# Fitting a two-helix minibinder to a bacteriophage Rz lysis protein

The surface we are looking at runs along two helical stretches of a bacteriophage Rz lysis protein from Methylobacterium. It is rich in leucine, valine and isoleucine, with polar and charged side chains scattered among them. A 64-residue minibinder covers it with two helices of its own.

Target sequence: MNAIEIASLLRDYGPWGMIGMLCLVVVYLHKLVQSCQEARVSDAKVNTSALERQASTNIETAAGLNAIREGQTEVLRMLAVTQREIESGDERVHDKLNAIQGRVDTICRGGVR

Starting binder: PSEMERKIAIARSAQSLAIAVISAFREYLRREAGRISREERRRSFEALKSPLLLLNSAITRLVS

The predicted pose of the binder on its target:
């Protein structure tokens, strides 16, 4: 597994390569899910029960499922943080521009310093 | 390894990639702050966000 190496390369090539790679992984996962769904067709209730039963009968599997849930939460948290950073940066730049414009206007009006 | 263990391993690998991609995206924003416009940063993030949400949904379906 070369996740760290791939992340470094994607960082160097910009976000569009990362987006493309993610889309391919998503398509792969969807096709994998489709294959599993075909095998167990119409087992949504059983699927939920199976997941809960497996978690209670296999501690290692339960730990893995918890790690997945934690990872999903982490992805959402990181997305929210990044969204706020982009929005906050926009707000900070706007506020700084207004402050700078005000100081420039004061300086220009004074015409002295 | 069982079928569920394989699915968990695949899901965890996909999550590791997702986290690495978000981290790399944040570093990209930091590096290119002066070179890319505010609109481009926003568009790039929204374009990245959609596949990450779909990835989470696919992982949920895969392991459930």
């Amino acid at each position: 597994m070369n996740a760290i190496e791939i992340a470094s390369l994607l960082r160097d090539y910009g976000p569009w390569g990362m987006i493309g790679m993610l889309c391919l992984v998503v398509v792969y996962l969807h096709k994998l899910v489709q294959s599993c769904q075909e095998a167990r067709v119409s087992d949504a209730k059983v699927n939920t029960s199976a997941l809960e039963r497996q978690a209670s009968t296999n501690i290692e599997t339960a730990a893995g499922l918890n790690a997945i849930r934690e990872g999903q939460t982490e992805v959402l948290r990181m997305l929210a943080v990044t969204q706020r950073e982009i929005e906050s940066g926009d707000e900070r730049v706007h506020d700084k521009l207004n402050a700078i414009q005000g100081r420039v206007d004061t300086i220009c009006r004074g015409g002295v310093r | 390894p069982s079928e569920m263990e394989r699915k968990i391993a695949i899901a965890r690998s996909a999550q590791s990639l997702a986290i690495a991609v978000i981290s790399a995206f944040r570093e990209y924003l930091r590096r290119e702050a002066g070179r890319i416009s505010r609109e481009e940063r926003r568009r790039s993030f929204e374009a990245l966000k959609s596949p990450l949400l779909l990835l989470n949904s696919a992982i949920t379906r895969l392991v459930s």

Every structure and every change in binding here comes from a computer prediction, and nothing is measured. Each trial makes a few replacements in the working design, our best binder so far, and is compared with it.

## Around target Leu79 and the hydrophobic faces

We begin with E5D, S13K and K49R, which leave predicted binding about the same. The binder's Lys49 lies against target Leu79 and hydrogen-bonds to target Gln83. Arginine keeps only the leucine contact, which suggests that the hydrogen bond is dispensable. The starting sequence remains our working design.

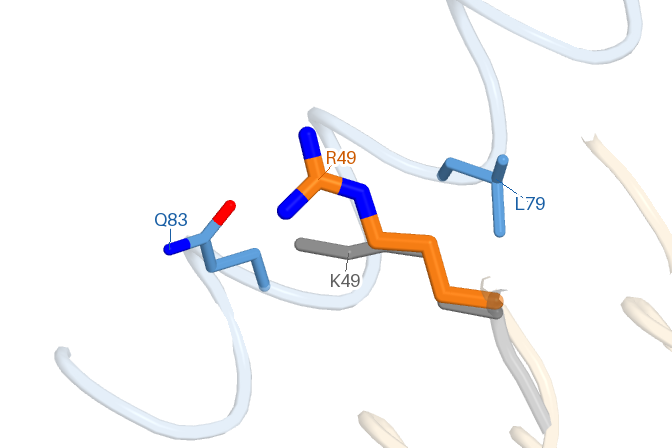
K49R beside target Leu79 and Gln83, with the old side chain gray, the new one orange and target residues blue. These views use one predicted model apiece and draw its polar contacts as dashes; the text follows the consensus of the predictions, so the two can differ.

Trial 2 makes A11G, A14V and K49Q, and the modelled interaction hardly moves. Glycine gives up alanine's contact with target Ile68, while the larger valine reaches target Val25 and Leu29, so loss and gain may cancel. Glutamine also drops the bond to target Gln83. Nothing is carried forward.

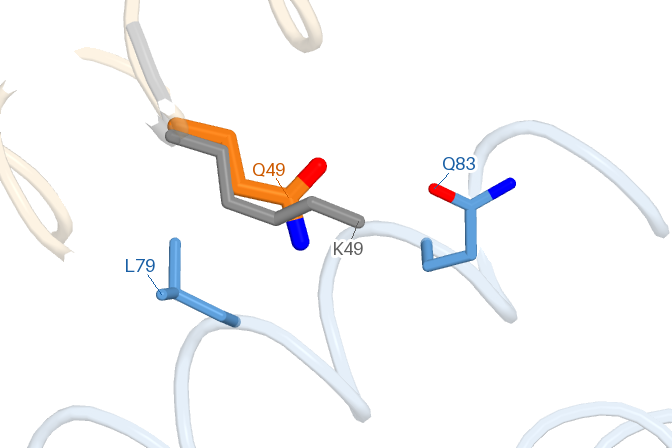
K49Q with target Leu79 and Gln83.

Next, L53M and I59Y are predicted to diminish binding. Tyrosine presses against target Leu29, Ile68 and Gln72, which isoleucine only grazes, but the binder's Ile8 and Ala11 lose their hold on that same Ile68. The ring may crowd its neighbours, though methionine also lets go of target Leu79. We discard both.

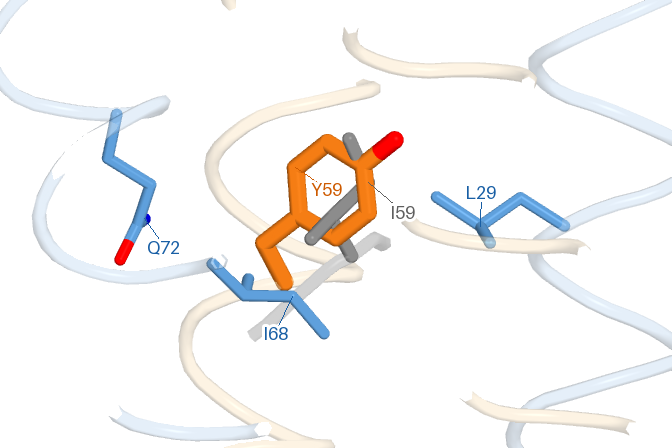
I59Y among target Leu29, Ile68 and Gln72.

With L17F, S23D and S64G, predicted binding is essentially unchanged. The binder's Leu17 touches target Val25, and phenylalanine extends that reach to the target's Ile6, Leu10, Met21 and Leu22. The contacts don't explain why the wider footprint earns nothing, and the working design stands.

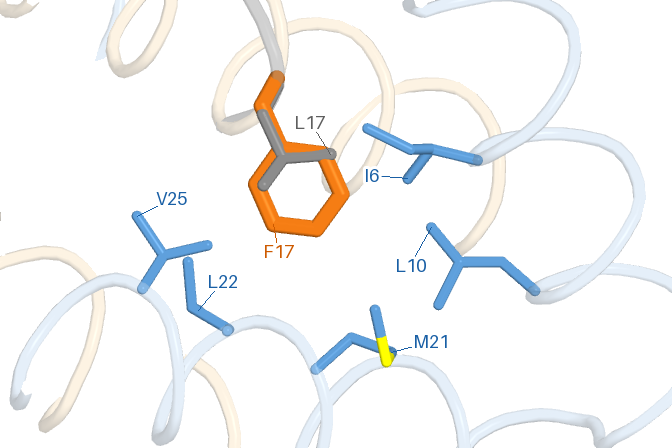
L17F with target Ile6, Leu10, Met21, Leu22 and Val25.

Trial 5 pairs A20M with L62N, and the modelled interaction gets weaker. The binder's Leu62 rests on target Leu32 and Val33, whereas asparagine holds only the valine. A polar amide probably suits this greasy patch poorly, and the new methionine merely brushes the target. Neither stays.

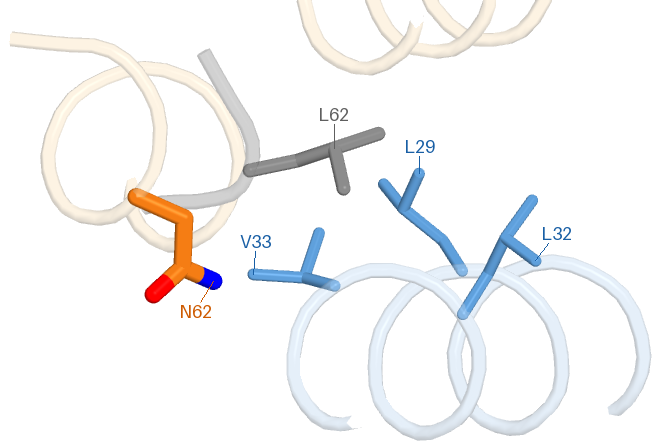
L62N near target Leu29, Leu32 and Val33.

## The middle of the site, around target Leu22 and Val75

R26T, Y28I and N56L together are predicted to diminish binding. Threonine hydrogen-bonds to target Thr82 but forfeits arginine's salt bridge to target Glu85, while isoleucine adds target Met18. Leucine gains target Val75 and Leu76 but lacks the amide that bonds to the backbone of target Gln72. The polar losses may outweigh the extra packing, and we drop the set.

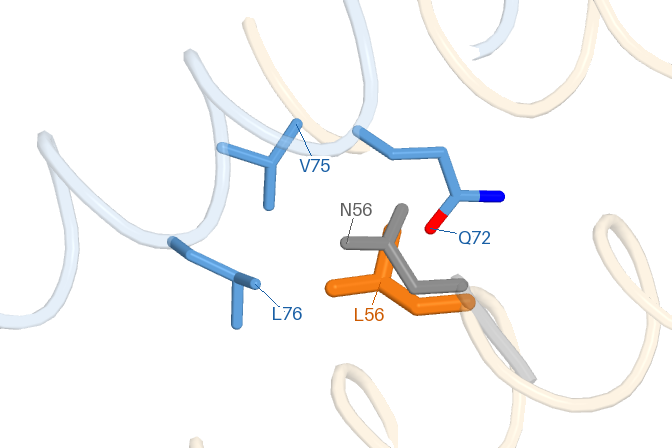
N56L alongside target Gln72, Val75 and Leu76.

Now take A24G, L52K and S64K: the modelled interaction gets far weaker. The binder can no longer be placed reliably, so we have only the old contacts to read. Its Leu52 sits between target Leu22 and Leu79, where burying a charge would plausibly be costly. Glycine may also loosen the first helix. All three are rejected.

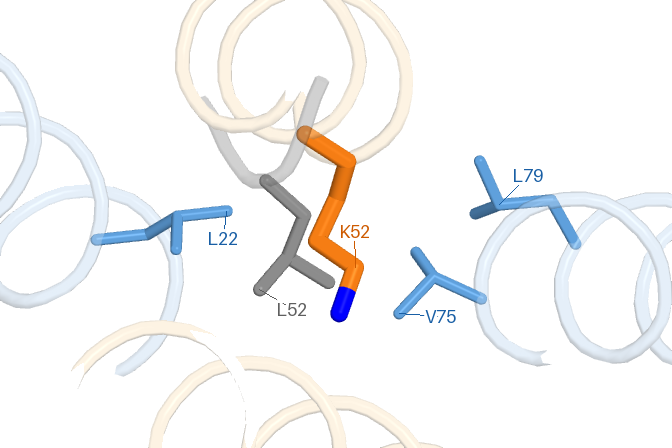
The site of L52K, with target Leu22, Val75 and Leu79.

Trial 8 brings S44T and L52A, which are predicted to boost binding. Threonine settles against target Pro15, which serine only skims. Alanine releases target Leu22 but keeps target Leu79, and elsewhere the binder's Arg41 forms a salt bridge with target Asp90. Perhaps a small nonpolar side chain lets the helices seat better, though the replacements share the credit. Both enter the working design.

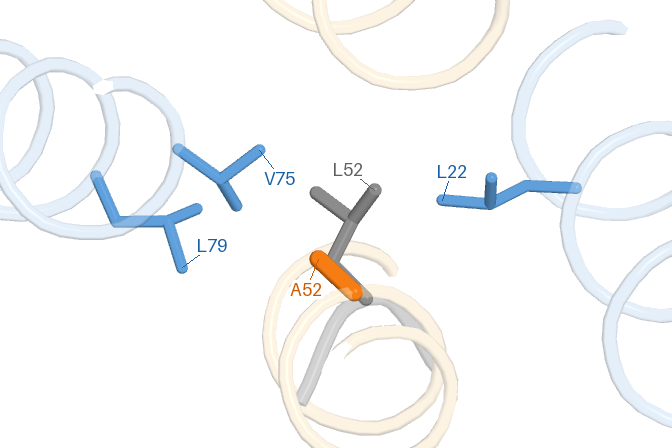
L52A with target Leu22, Val75 and Leu79.

On that background, F25W and L48F make the modelled interaction weaker. Both larger side chains reach target Met18, and the new phenylalanine also meets target Leu22. Meanwhile the binder's Leu17 loses target Met21, and its Ile22 loses target Leu79. Added bulk may be disturbing the neighbouring packing, and we keep neither.

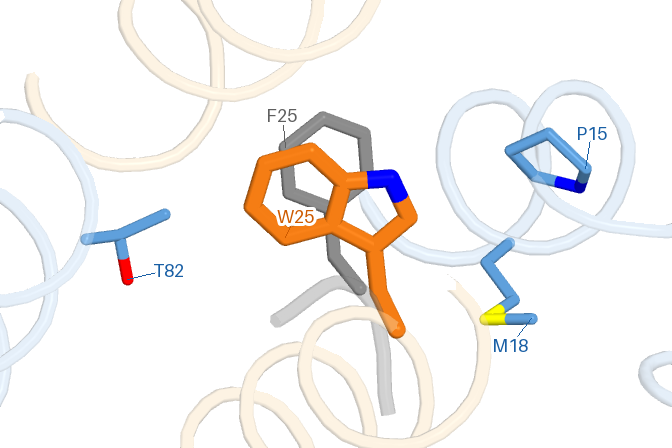
F25W beside target Pro15, Met18 and Thr82.

## The stretch around target Ile68 and Gln72

In trial 10, I8L and Q15Y are predicted to diminish binding. Leucine loses isoleucine's contact with target Thr61. Tyrosine spreads onto target Gln72 and Val75 but sacrifices glutamine's bond to the backbone of target Ile68. The binder's Asn56 and Thr60 also lose their hydrogen bonds to target Gln72, so the ring may disrupt this polar cluster. The pair is set aside.

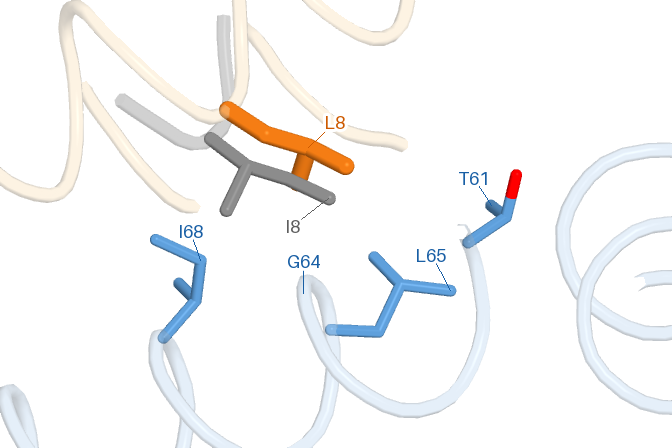
I8L against target Thr61, Gly64, Leu65 and Ile68.

With I10A, A11D and N56Q, the modelled interaction becomes much weaker, and no trustworthy arrangement emerges. In the working design, which we retain, these positions touch the target's Leu32, Ile68 and Gln72 respectively. Lost hydrophobic bulk, a charge beside isoleucine and an overlong amide could each contribute.

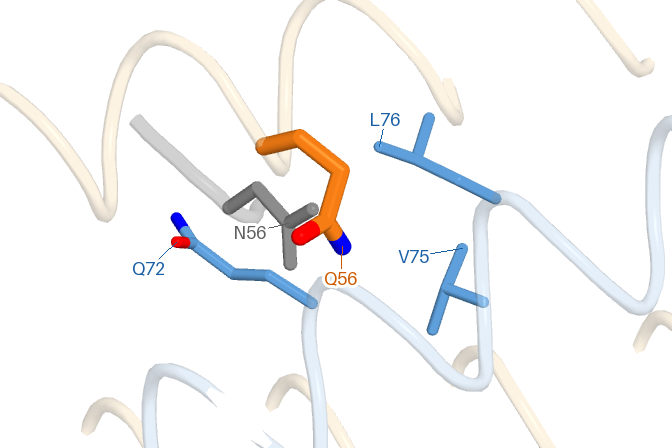
The site of N56Q, with target Gln72, Val75 and Leu76.

Q15V, L17F and T44F make little difference to predicted binding. Valine loses the backbone bond to target Ile68, the binder's Phe17 adds target Ile6 and Leu22, and its Phe44 stays on target Pro15. The salt bridge from binder Arg41 also disappears. New packing may offset the polar losses, but none of this is adopted.

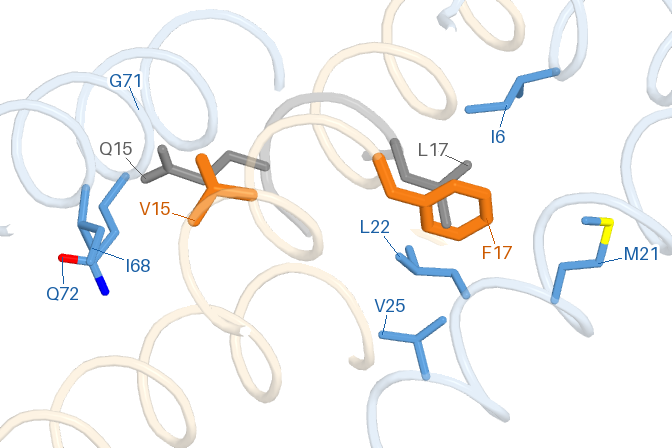
Q15V and L17F with target residues including Ile6, Leu22, Ile68 and Gly71.

## The patches around target Thr82 and Val26

Trial 13 combines F45Y, P51A and L54S, and the modelled interaction gets stronger. Tyrosine keeps the ring against target Thr82, Gln83 and Ile86 and adds a hydrogen bond to the backbone of target Leu79. Alanine retains target Leu22, loses target Cys23 and may make a more regular helix than proline. Serine still touches target Val26. We cannot separate these effects, and all three join the working design.

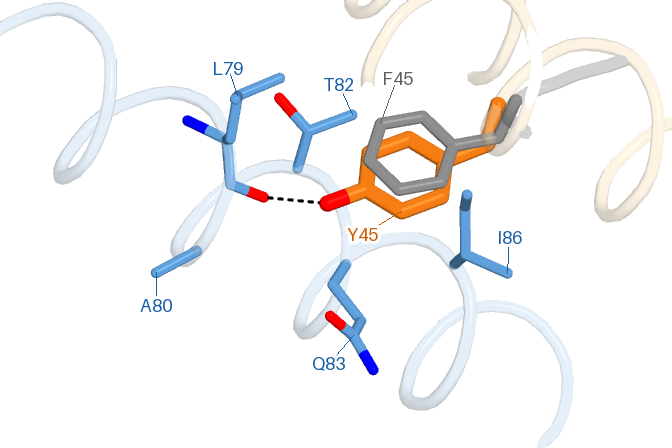
F45Y with target Leu79, Ala80, Thr82, Gln83 and Ile86.

After E5D and R26K, predicted binding holds about level. Aspartate escapes the like charge of target Glu60 and hydrogen-bonds to target Thr61. Lysine stays against target Thr82 but loses the salt bridge to target Glu85. This may be an even trade, and we leave the working design alone.

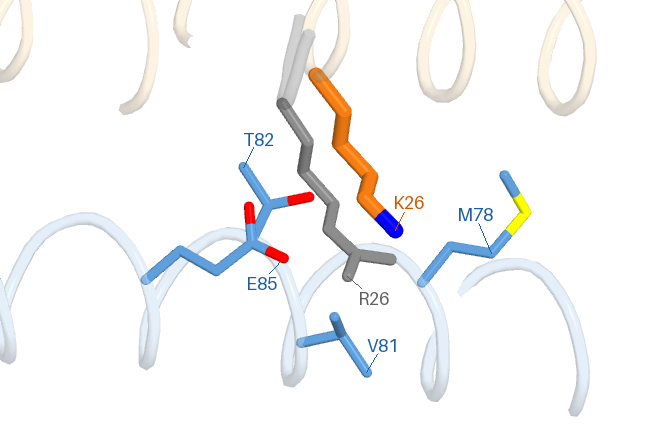
R26K near target Met78, Val81, Thr82 and Glu85.

Then come S2N, S23P and A58L, with no appreciable shift in the modelled interaction. Proline rests on target Met78, and leucine extends alanine's contact with target Leu29 to the target's Val26 and His30. However, the binder's Leu55 loses that same Val26, so some packing may simply change hands. This variant is not kept.

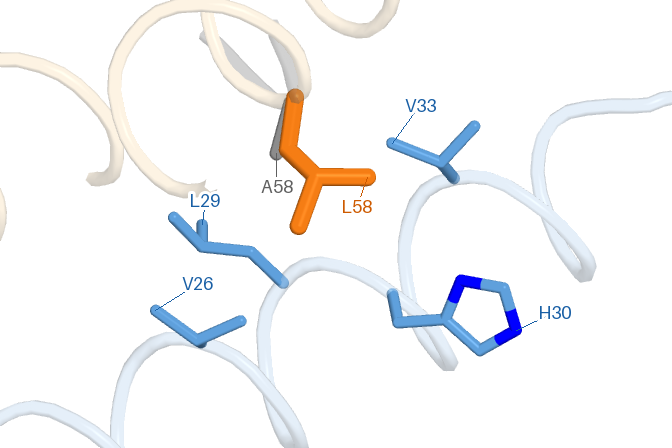
A58L with target Val26, Leu29, His30 and Val33.

Trial 16, with I8Y, R41K and S54W, is predicted to diminish binding. Tyrosine loses target Leu65, and lysine gives up the salt bridge to target Asp90. Tryptophan adds target Cys23 and His30, apparently without compensating. As in trial 10, replacing the binder's Ile8 shrinks its footprint, hinting that isoleucine's shape fits here. We reject the set.

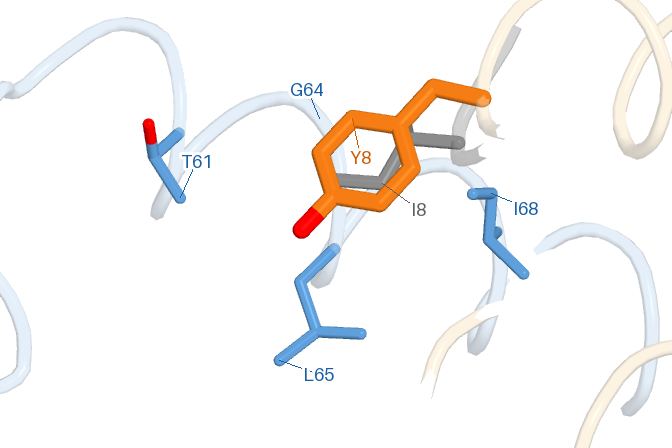
I8Y against target Thr61, Gly64, Leu65 and Ile68.

Under A18R, I22Q and R38H, the modelled interaction weakens. The new arginine reaches target Leu22 and Val75 and bonds to the backbone of target Gly71, but brings charge into nonpolar surroundings. Glutamine loses target Leu79, and histidine turns a salt bridge with target Asp90 into a hydrogen bond. Polarity in the hydrophobic middle is a plausible cause, and none is retained.

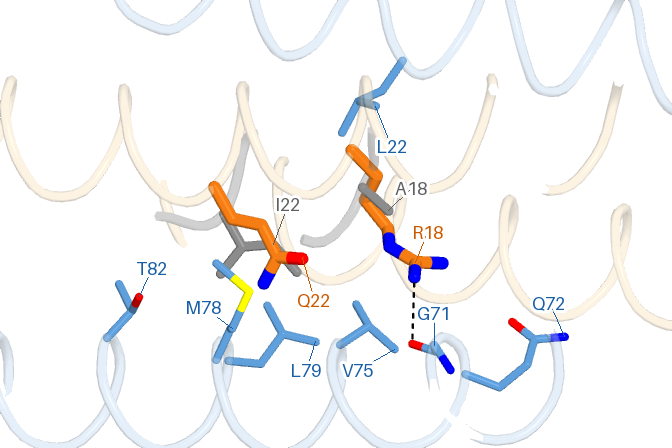
I22Q and A18R with target residues including Leu22, Gly71, Val75, Met78 and Leu79.

P1S, S23P and A58L are predicted to boost binding. Proline again meets target Met78, and leucine covers target Val26, Leu29 and His30. The sequence differs from trial 15 only at the first two positions, and the binder's Ser1 scarcely reaches target Thr57, so the contacts don't explain the different outcome. All three go into the working design.

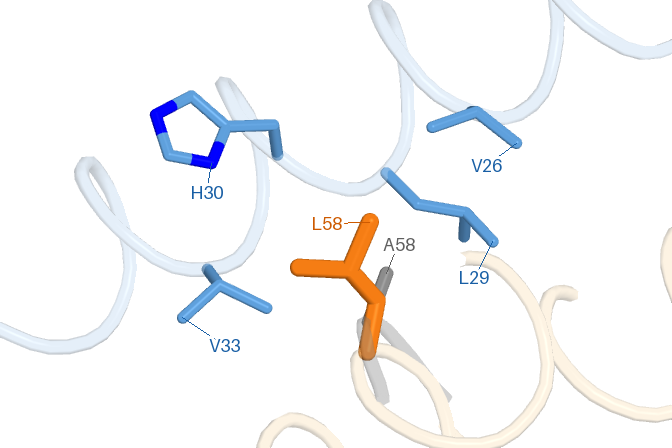
A58L beside target Val26, Leu29, His30 and Val33.

Trial 19 makes K7F, P23Y and N56V, and predicted binding stays much as it is. Phenylalanine adds target Leu32, while tyrosine largely leaves target Met78. Valine keeps its main-chain bond to target Gln72 but cannot make asparagine's side-chain bond. A new bond from the binder's Gln15 to target Gln72 may compensate. The working design is unchanged.

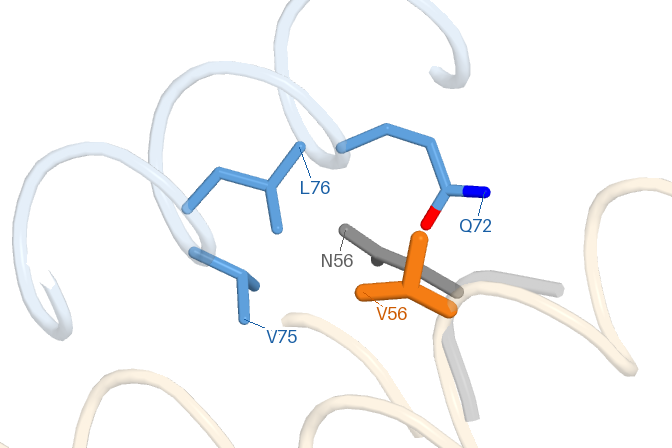
N56V alongside target Gln72, Val75 and Leu76.

## The whole interface

The best design comes from trial 18 and carries P1S, S23P, S44T, F45Y, P51A, L52A, L54S and A58L. Its modelled interaction is far stronger than that of the starting binder, and its interface is predicted with confidence.

Final binder: SSEMERKIAIARSAQSLAIAVIPAFREYLRREAGRISREERRRTYEALKSAALSLNSLITRLVS

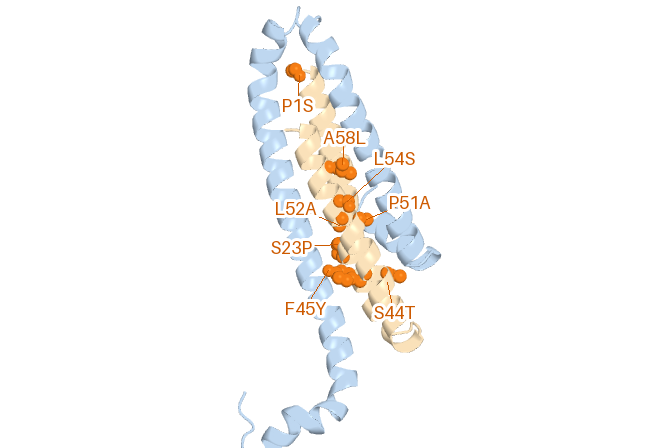
The final complex, with the target pale blue, the binder pale orange and side chains that differ from the start as orange spheres.

So what does this target want? Because replacements always come in groups, our answer is an inference. The predictions favor a long nonpolar face with moderately sized side chains: binder Ile8 and Ala11 against target Ile68, binder Ile22 and a small Ala52 against target Leu79, and binder Leu58 and Leu62 along the target's stretch from Val26 to Val33.

They also favor well-placed polar groups. The binder's Tyr45 combines aromatic packing with a bond to the target backbone, while its Gln15, Asn56 and Thr60 hydrogen-bond around target Ile68 and Gln72. Its Arg26 and Arg41 pair with target Glu85 and Asp90. Several of these polar contacts appear negotiable when other contacts are gained.

The predictions disfavor charged or polar side chains at binder positions 11, 22, 52 and 62, and larger aromatic side chains at 15, 25, 48 and 59. On this surface, extra bulk seems worth avoiding wherever it costs the neighbours their own contacts.